# Editing a minibinder against a clostridial O-methyltransferase

The target was an O-methyltransferase from Clostridia.

Target sequence: MENNFTYAHNDTSSGERITPTAQFNIPRVNEKINSLRQSAFARGIPTADDETLSFLITVLSAVKPERILELGTAVGVSGAVMLDVCVGAQLTTVEREEAFYDEALKNFAAFGFTARVNAVLGDAGEVIGGLEGEFDFIFLDCAKVQYVKYLPRLKKLLKRGGVLFADDVLLYGWITGEVEIPKKRKMLAAHVKEYIDAVTSDGELFTTVVNCGDGVALSVKK

Starting binder sequence: SREIIRYLLRMIYRLLANKADKLSDEQLRELQQMRKALKSMLANGGNDEEVIRAVERFFENFEREQ

This is the structural model for those sequences.
């Protein structure tokens, strides 16, 4: 394997997997929320990268949702961004890990969002089974292996014209074939491929898979 | 500083491309967050020494476990 770090011999783009457009996709995030985001990066806590977050903000600004569902609260970064961008929106957000959930509640309170958030501690599959009504926007950022399992229920929760935004659907090049799928990750990749197949072939959805960040499947319900 | 960030980011991509099967779920998650942080630093001109050292320590520990 190449390990001499010389850029002259094999620097095609693999060592700089920053697209030429990365400088244009720097998200505009409220200063206090961005401070939380930078803390999450330093702590190794899951949060969206620059390109994905920039794209999310742009889509939200066009859709202007009133009711948002998020699967995967983590410590509340993306939830807070969505509430900040979508003035007046209500957020339902689901987190399985109690420590993240507790921290997210404190963060939402610190940003003044408590009255606009229904934060739920629980398994996403169980929680979505009990939700009522419809959502204008669904941000899917939980365990990727579960996306295809949740899809039938998420479609029912999605309002006509609503948007389903699924993050991390290209899995670091595994789904596109750019990188060989590791043996112990074949099941994960298979389920994510199944999700992509399901949303791109679904007669009730308009879907585009965008090579943004680690891949986004953007679906609009007809 | 940007040279070090680019070097570490390349190391991460090579690890993901060639040895991802040897990563635990926790290591993969940790590595992905460090990758996102390095990408952000490179795009925005930042330099977070704590992140850089965390990445270096990750590789030291990973190699020791091999």

All structures and binding changes described here were predicted by computer, and none was measured in the lab.

Round 1. With Leu23Gln and Gln32Tyr in place, predicted binding fell sharply. In the starting design, the backbone of binder loop residue Leu23 hydrogen-bonded to target Lys184 and Arg185, and Gln32, in the binder's second helix, rested against target Tyr172. The variant could not be placed reliably on the target, so there were no new contacts to show which edit did the harm. The starting design remained the parent, the design on which the next edits were made.

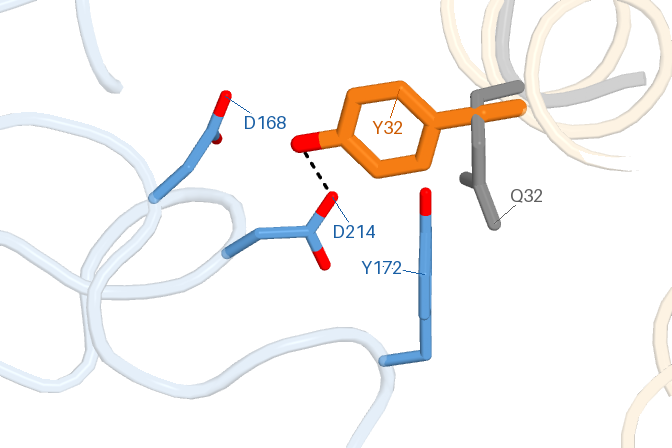
Gln32Tyr is shown near target Asp168, Tyr172 and Asp214, with the old side chain in gray, the new one in orange and target residues in blue. The close-ups each come from a single predicted structure, whose polar contacts are dashed; the description keeps to bonds found in a majority of the models.

Round 2. For Gln33Thr, predicted binding to the target was higher. In the second helix, binder Gln33 had lain against target Gly44, Ile45 and Pro46 and hydrogen-bonded to the backbone of Thr47. Threonine kept Gly44 and Ile45 and met target Phe41. Binder Val51 also reached Phe41 as Lys36 left it, and binder Ala43 met target Ala22. The short, branched side chain may have let the helix settle more snugly on this surface. The edit was carried forward.

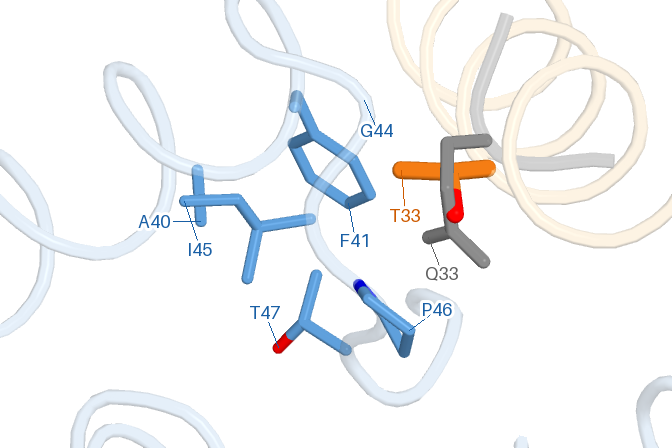
Gln33Thr is shown with target Ala40, Phe41, Gly44, Ile45, Pro46 and Thr47.

Round 3. The variant carrying Gln32Lys and Ala37Gly was predicted to associate about as readily as the parent. Binder Lys32 preserved the contact with target Tyr172 and added a salt bridge to target Asp168. Further along the second helix, removing the Ala37 methyl group left only a glancing contact with target Phe41, although binder Lys36 returned to that ring. The edits may have offset each other, or each may have mattered little. The parent was retained.

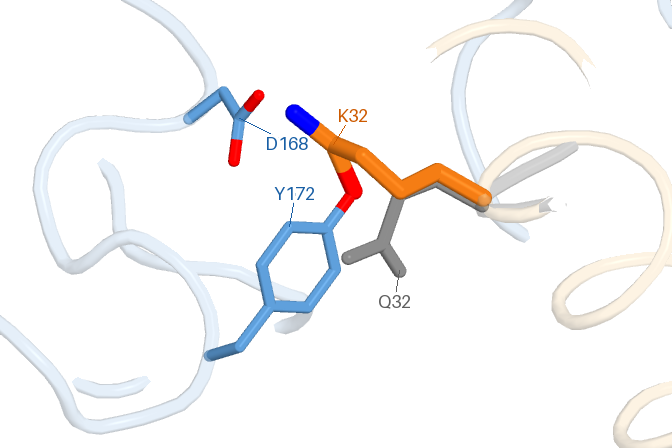
Gln32Lys is shown with target Asp168 and Tyr172.

Round 4. The Leu28Phe and Gln32Lys variant probably bound less strongly, according to the prediction. Binder Leu28, in the second helix, had only grazed target Trp174 and Arg185, whereas phenylalanine lay against both and against Tyr172. Binder Lys32 also touched Tyr172, this time without a salt bridge to target Asp168. Binder Arg35 joined them at Tyr172, and binder Asp21 traded its hydrogen bond to target Lys184 for a packing contact. The added contacts did not explain the decline, and the pair was set aside.

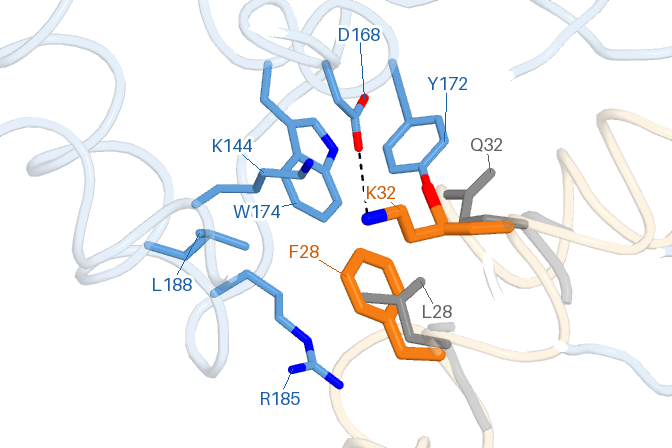
Leu28Phe and Gln32Lys are shown with target Lys144, Asp168, Tyr172, Trp174, Arg185 and Leu188.

Round 5. Due to Leu28Phe and Met34Tyr, the modelled interaction was greatly reinforced. Binder Phe28 again met target Tyr172, Trp174 and Arg185, whose flat groups offer good surfaces for an aromatic ring. In the same helix, Met34 had just brushed target Phe41, while Tyr34 settled against target Gly44, where the lack of a side chain can leave backbone open to a ring. Binder Asp21 again lost its hydrogen bond to target Lys184. The contrast with round 4 suggested that the edit accompanying Phe28 mattered, though neither aromatic was tried alone. Both entered the parent.

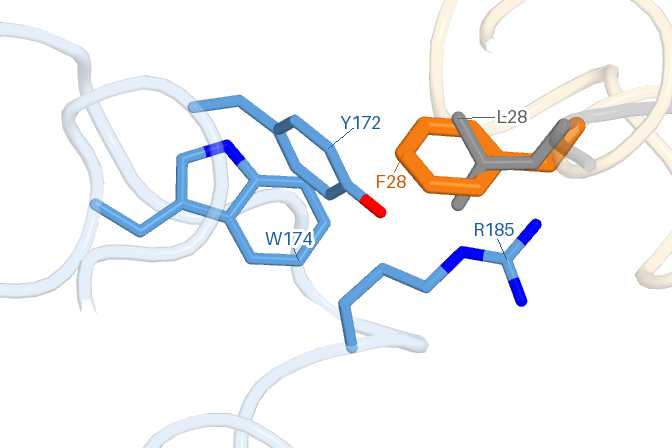
Leu28Phe is shown with target Tyr172, Trp174 and Arg185.

Round 6. With Arg2Leu and Lys19Gln in place, computed binding stayed about level. Both positions lay in the binder's first helix, and neither made a lasting contact with the target before or after the change. The two positive charges therefore seemed to contribute little to the interface. Neither edit was kept.

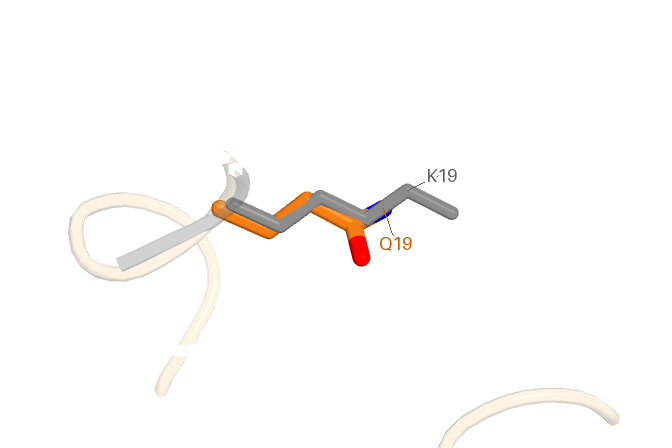
Lys19Gln is shown, with no target residue close enough to be drawn.

Round 7. For Glu30Arg and Asn44Lys, predicted binding to the target was essentially steady. In the second helix, binder Glu30 had skimmed target Gly44, and arginine instead hydrogen-bonded to the backbone of target Arg43. Binder Lys44 leaned on target Ile26 as asparagine had, and binder Tyr13 picked up target Ser14. A surface hydrogen bond competes with water, which may be why the new one brought no evident benefit. The parent was unchanged.

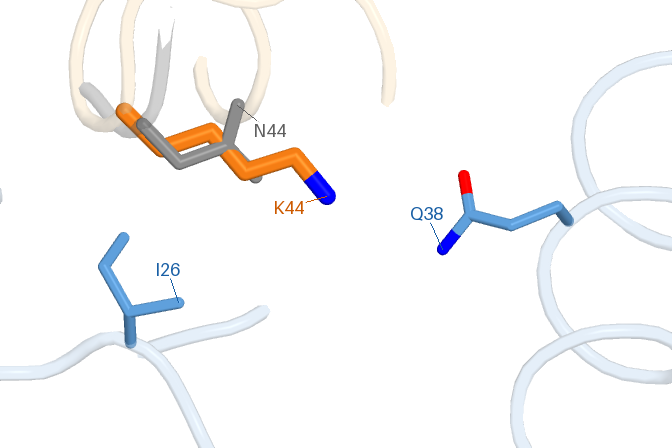
Asn44Lys is shown with target Ile26 and Gln38.

Round 8. The Asp25Gln and Glu30Val variant was expected to bind about as strongly as the parent. Replacing Asp25, at the start of the binder's second helix, removed a salt bridge to target Arg185 and left no stable contact there. Binder Val30 touched target Gly44 as lightly as glutamate had. A hydrogen bond with target Lys184 passed from binder Leu23 to Asp21, and binder Glu50 reached target Ala42. The salt bridge appeared dispensable in this setting, but the edits were not adopted.

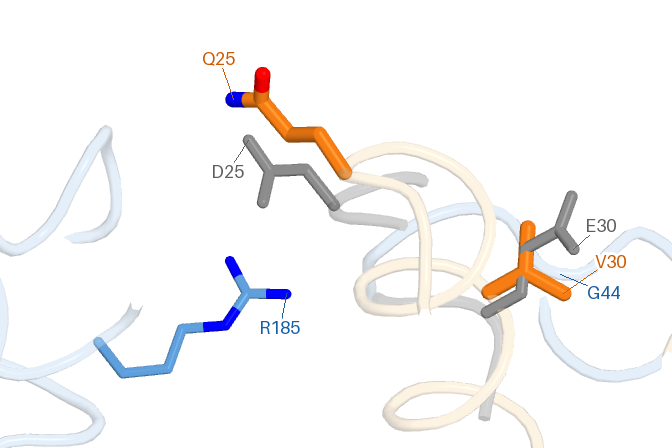
Asp25Gln and Glu30Val are shown with target Gly44 and Arg185.

Round 9. After Ala20Gly and Lys39Leu, the computed interaction was largely undisturbed. In the first helix, glycine gave up the contact between binder Ala20 and target Pro182. In the second, Leu39 sat against target Ile18 just as Lys39 had. Lysine has a long hydrocarbon stem, so leucine may simply have supplied a similar nonpolar surface. The parent stayed as it was.

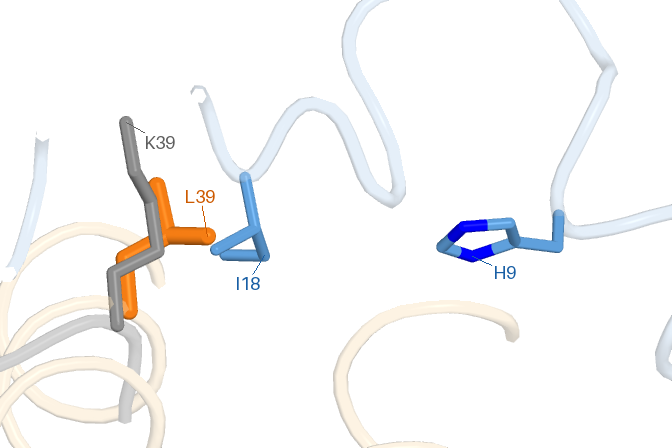
Lys39Leu is shown with target His9 and Ile18.

Round 10. With Ala37Glu and Ala54Leu in place, predicted binding fell steeply. Binder Ala37 had sat against target Phe41, and Ala54, in the third helix, had lightly touched target Ala42. No dependable bound arrangement emerged for the variant. Both edits enlarged small residues facing the same target helix, and one put a charge where a methyl group had met an aromatic ring. Crowding or charge burial were plausible causes, but the two edits could not be separated. Both were discarded.

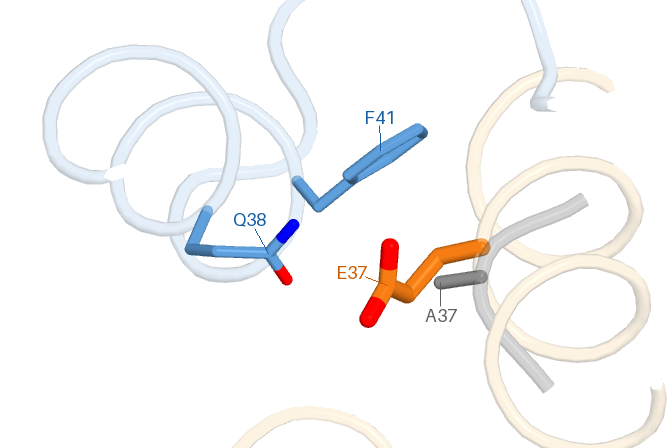
Ala37Glu is shown with target Gln38 and Phe41.

Round 11. For Arg14Glu and Glu30Leu, modelled binding to the target was lower. Position 14, in the binder's first helix, had no persistent target contact with either side chain, while binder Leu30 made fuller contact with target Gly44 than glutamate had. These contacts did not account for the loss, although the charge reversal at position 14 could have acted over a longer distance. The parent was kept.

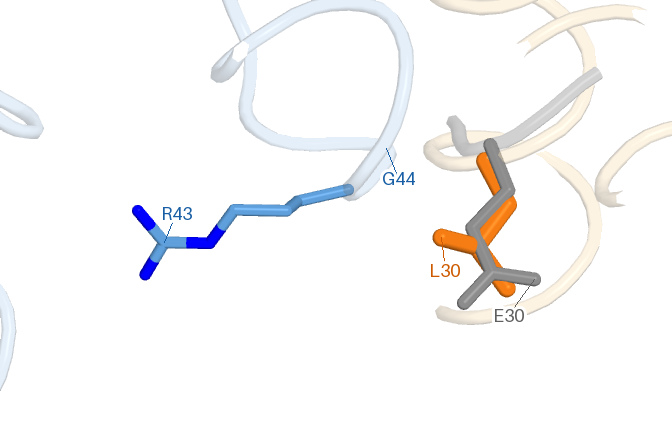
Glu30Leu is shown with target Arg43 and Gly44.

Round 12. The variant carrying Ala20Ser and Ala37Gly was predicted to associate more readily than the parent. Binder Ala20 had touched target Pro182, whereas Ser20 lay against target Arg185 and hydrogen-bonded to it through the binder's backbone. Binder Gly37 kept only a faint contact with target Phe41. Binder Tyr13 gained both packing and a backbone hydrogen bond at target Tyr172 as binder Gln32 withdrew, and binder Arg14 formed a salt bridge with target Glu16. The pair may have seated the first helix better, though neither edit was tested alone. Both were carried forward.

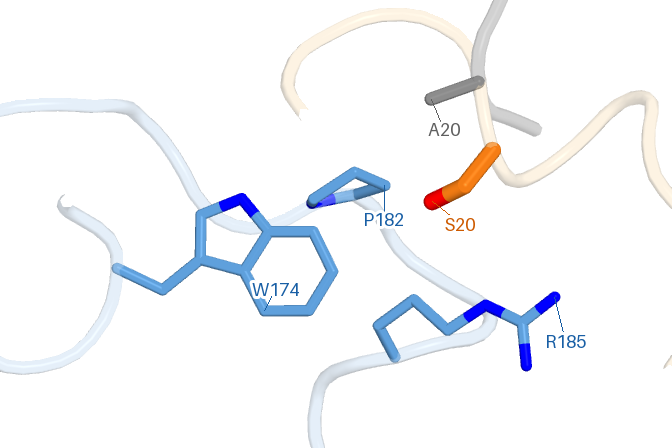
Ala20Ser is shown with target Trp174, Pro182 and Arg185.

Round 13. The Val51Leu and Phe59Leu variant probably bound as strongly as the parent, by the prediction. In the binder's third helix, Leu51 covered target Phe41 and Ala42 as valine had, and position 59 still made no lasting contact. Binder Tyr13 and Arg14 lost their links to target Tyr172 and Glu16, while binder Ser20, Leu23 and Gln32 gained contacts with target Pro182, Arg185 and Tyr172, respectively. These exchanges may have balanced out, and the edits were not kept.

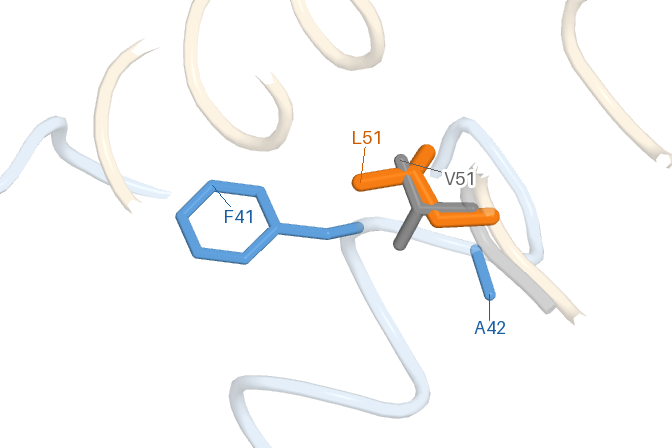
Val51Leu is shown with target Phe41 and Ala42.

Round 14. Due to Leu42His, the predicted interaction was undermined. Binder Leu42, late in the second helix, had rested on target Ile18. Histidine still reached it, but a polar ring was probably a poorer partner for that hydrocarbon side chain. Binder Tyr13 and Ala17 also lost hydrogen bonds to target Tyr172 and Trp174, and the salt bridge from binder Arg14 to target Glu16 disappeared. New contacts from binder Ser20 and Leu23 evidently did not compensate, and the parent kept leucine.

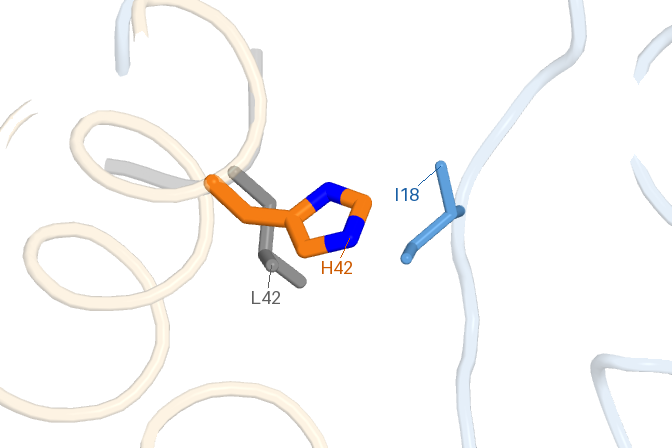
Leu42His is shown with target Ile18.

Round 15. With Asp21Phe and Arg29Lys in place, computed binding fell a long way, and the binder shifted on the target. Binder Asp21, at the end of the first helix, had nestled against target Pro182, Lys183 and Lys184, hydrogen-bonding to the backbone of both lysines. Phenylalanine, whose side chain cannot make those bonds, found no steady contact. In the second helix, Arg29 had touched target Pro46 and paired with target Glu97, whereas Lys29 ended up near the like charge of target Arg96. Binder Tyr13 and Arg14 lost contacts too, although binder Lys19 and Gln32 gained target Glu180 and Tyr172. Either edit could have driven the decline, and neither was kept.

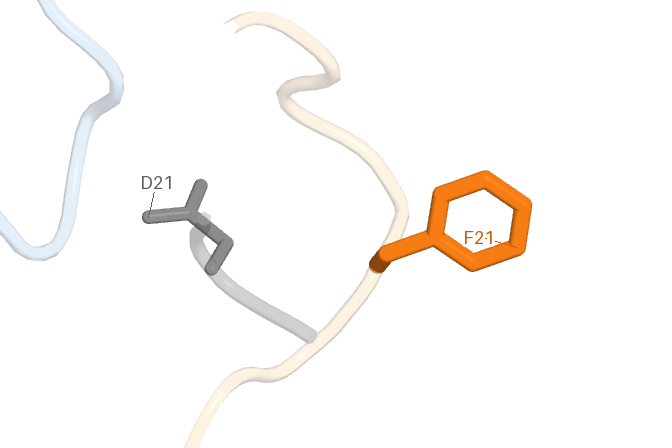
Asp21Phe is shown with the old binder laid onto the new pose and no target residue close enough to be drawn.

The best design overall came from round 12 and carried Ala20Ser, Leu28Phe, Gln33Thr, Met34Tyr and Ala37Gly. It was predicted to bind far better than the starting design, and its interface was modelled with confidence.

Final binder sequence: SREIIRYLLRMIYRLLANKSDKLSDEQFRELQTYRKGLKSMLANGGNDEEVIRAVERFFENFEREQ

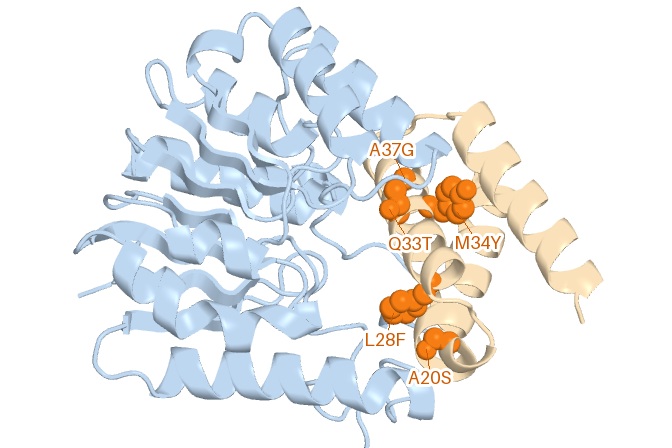
The whole final complex is shown with the target in pale blue, the binder in pale orange and the side chains that differ from the start as orange spheres.

The predictions favored a binder whose second helix fitted closely against the target from Phe41 to Ile45. Threonine at binder position 33 was the only gain traced to a single edit, and it was accompanied by glycine or alanine at 37 and valine or leucine at 51. The largest gain came from two aromatics together, binder Phe28 against target Tyr172, Trp174 and Arg185, and binder Tyr34 against target Gly44. Opposite target Ile18, nonpolar leucine was preferred to histidine at binder position 42.

Polar contacts surrounded this packing in the favored design. Binder Ser20 and Asp21 held the target stretch from Pro182 to Arg185, and binder Tyr13 bonded to the backbone of target Tyr172. Binder Arg14, Arg29, Arg35, Lys36 and Lys39 paired with target Glu16, Glu97, Asp214, Asp168 and Asp49, respectively, although no salt bridge was shown to be essential on its own. The changes the predictions most strongly disfavored all came in pairs: enlarging binder positions 37 and 54 to glutamate and leucine, replacing Asp21 and Arg29 with phenylalanine and lysine, and combining Leu23Gln with Gln32Tyr.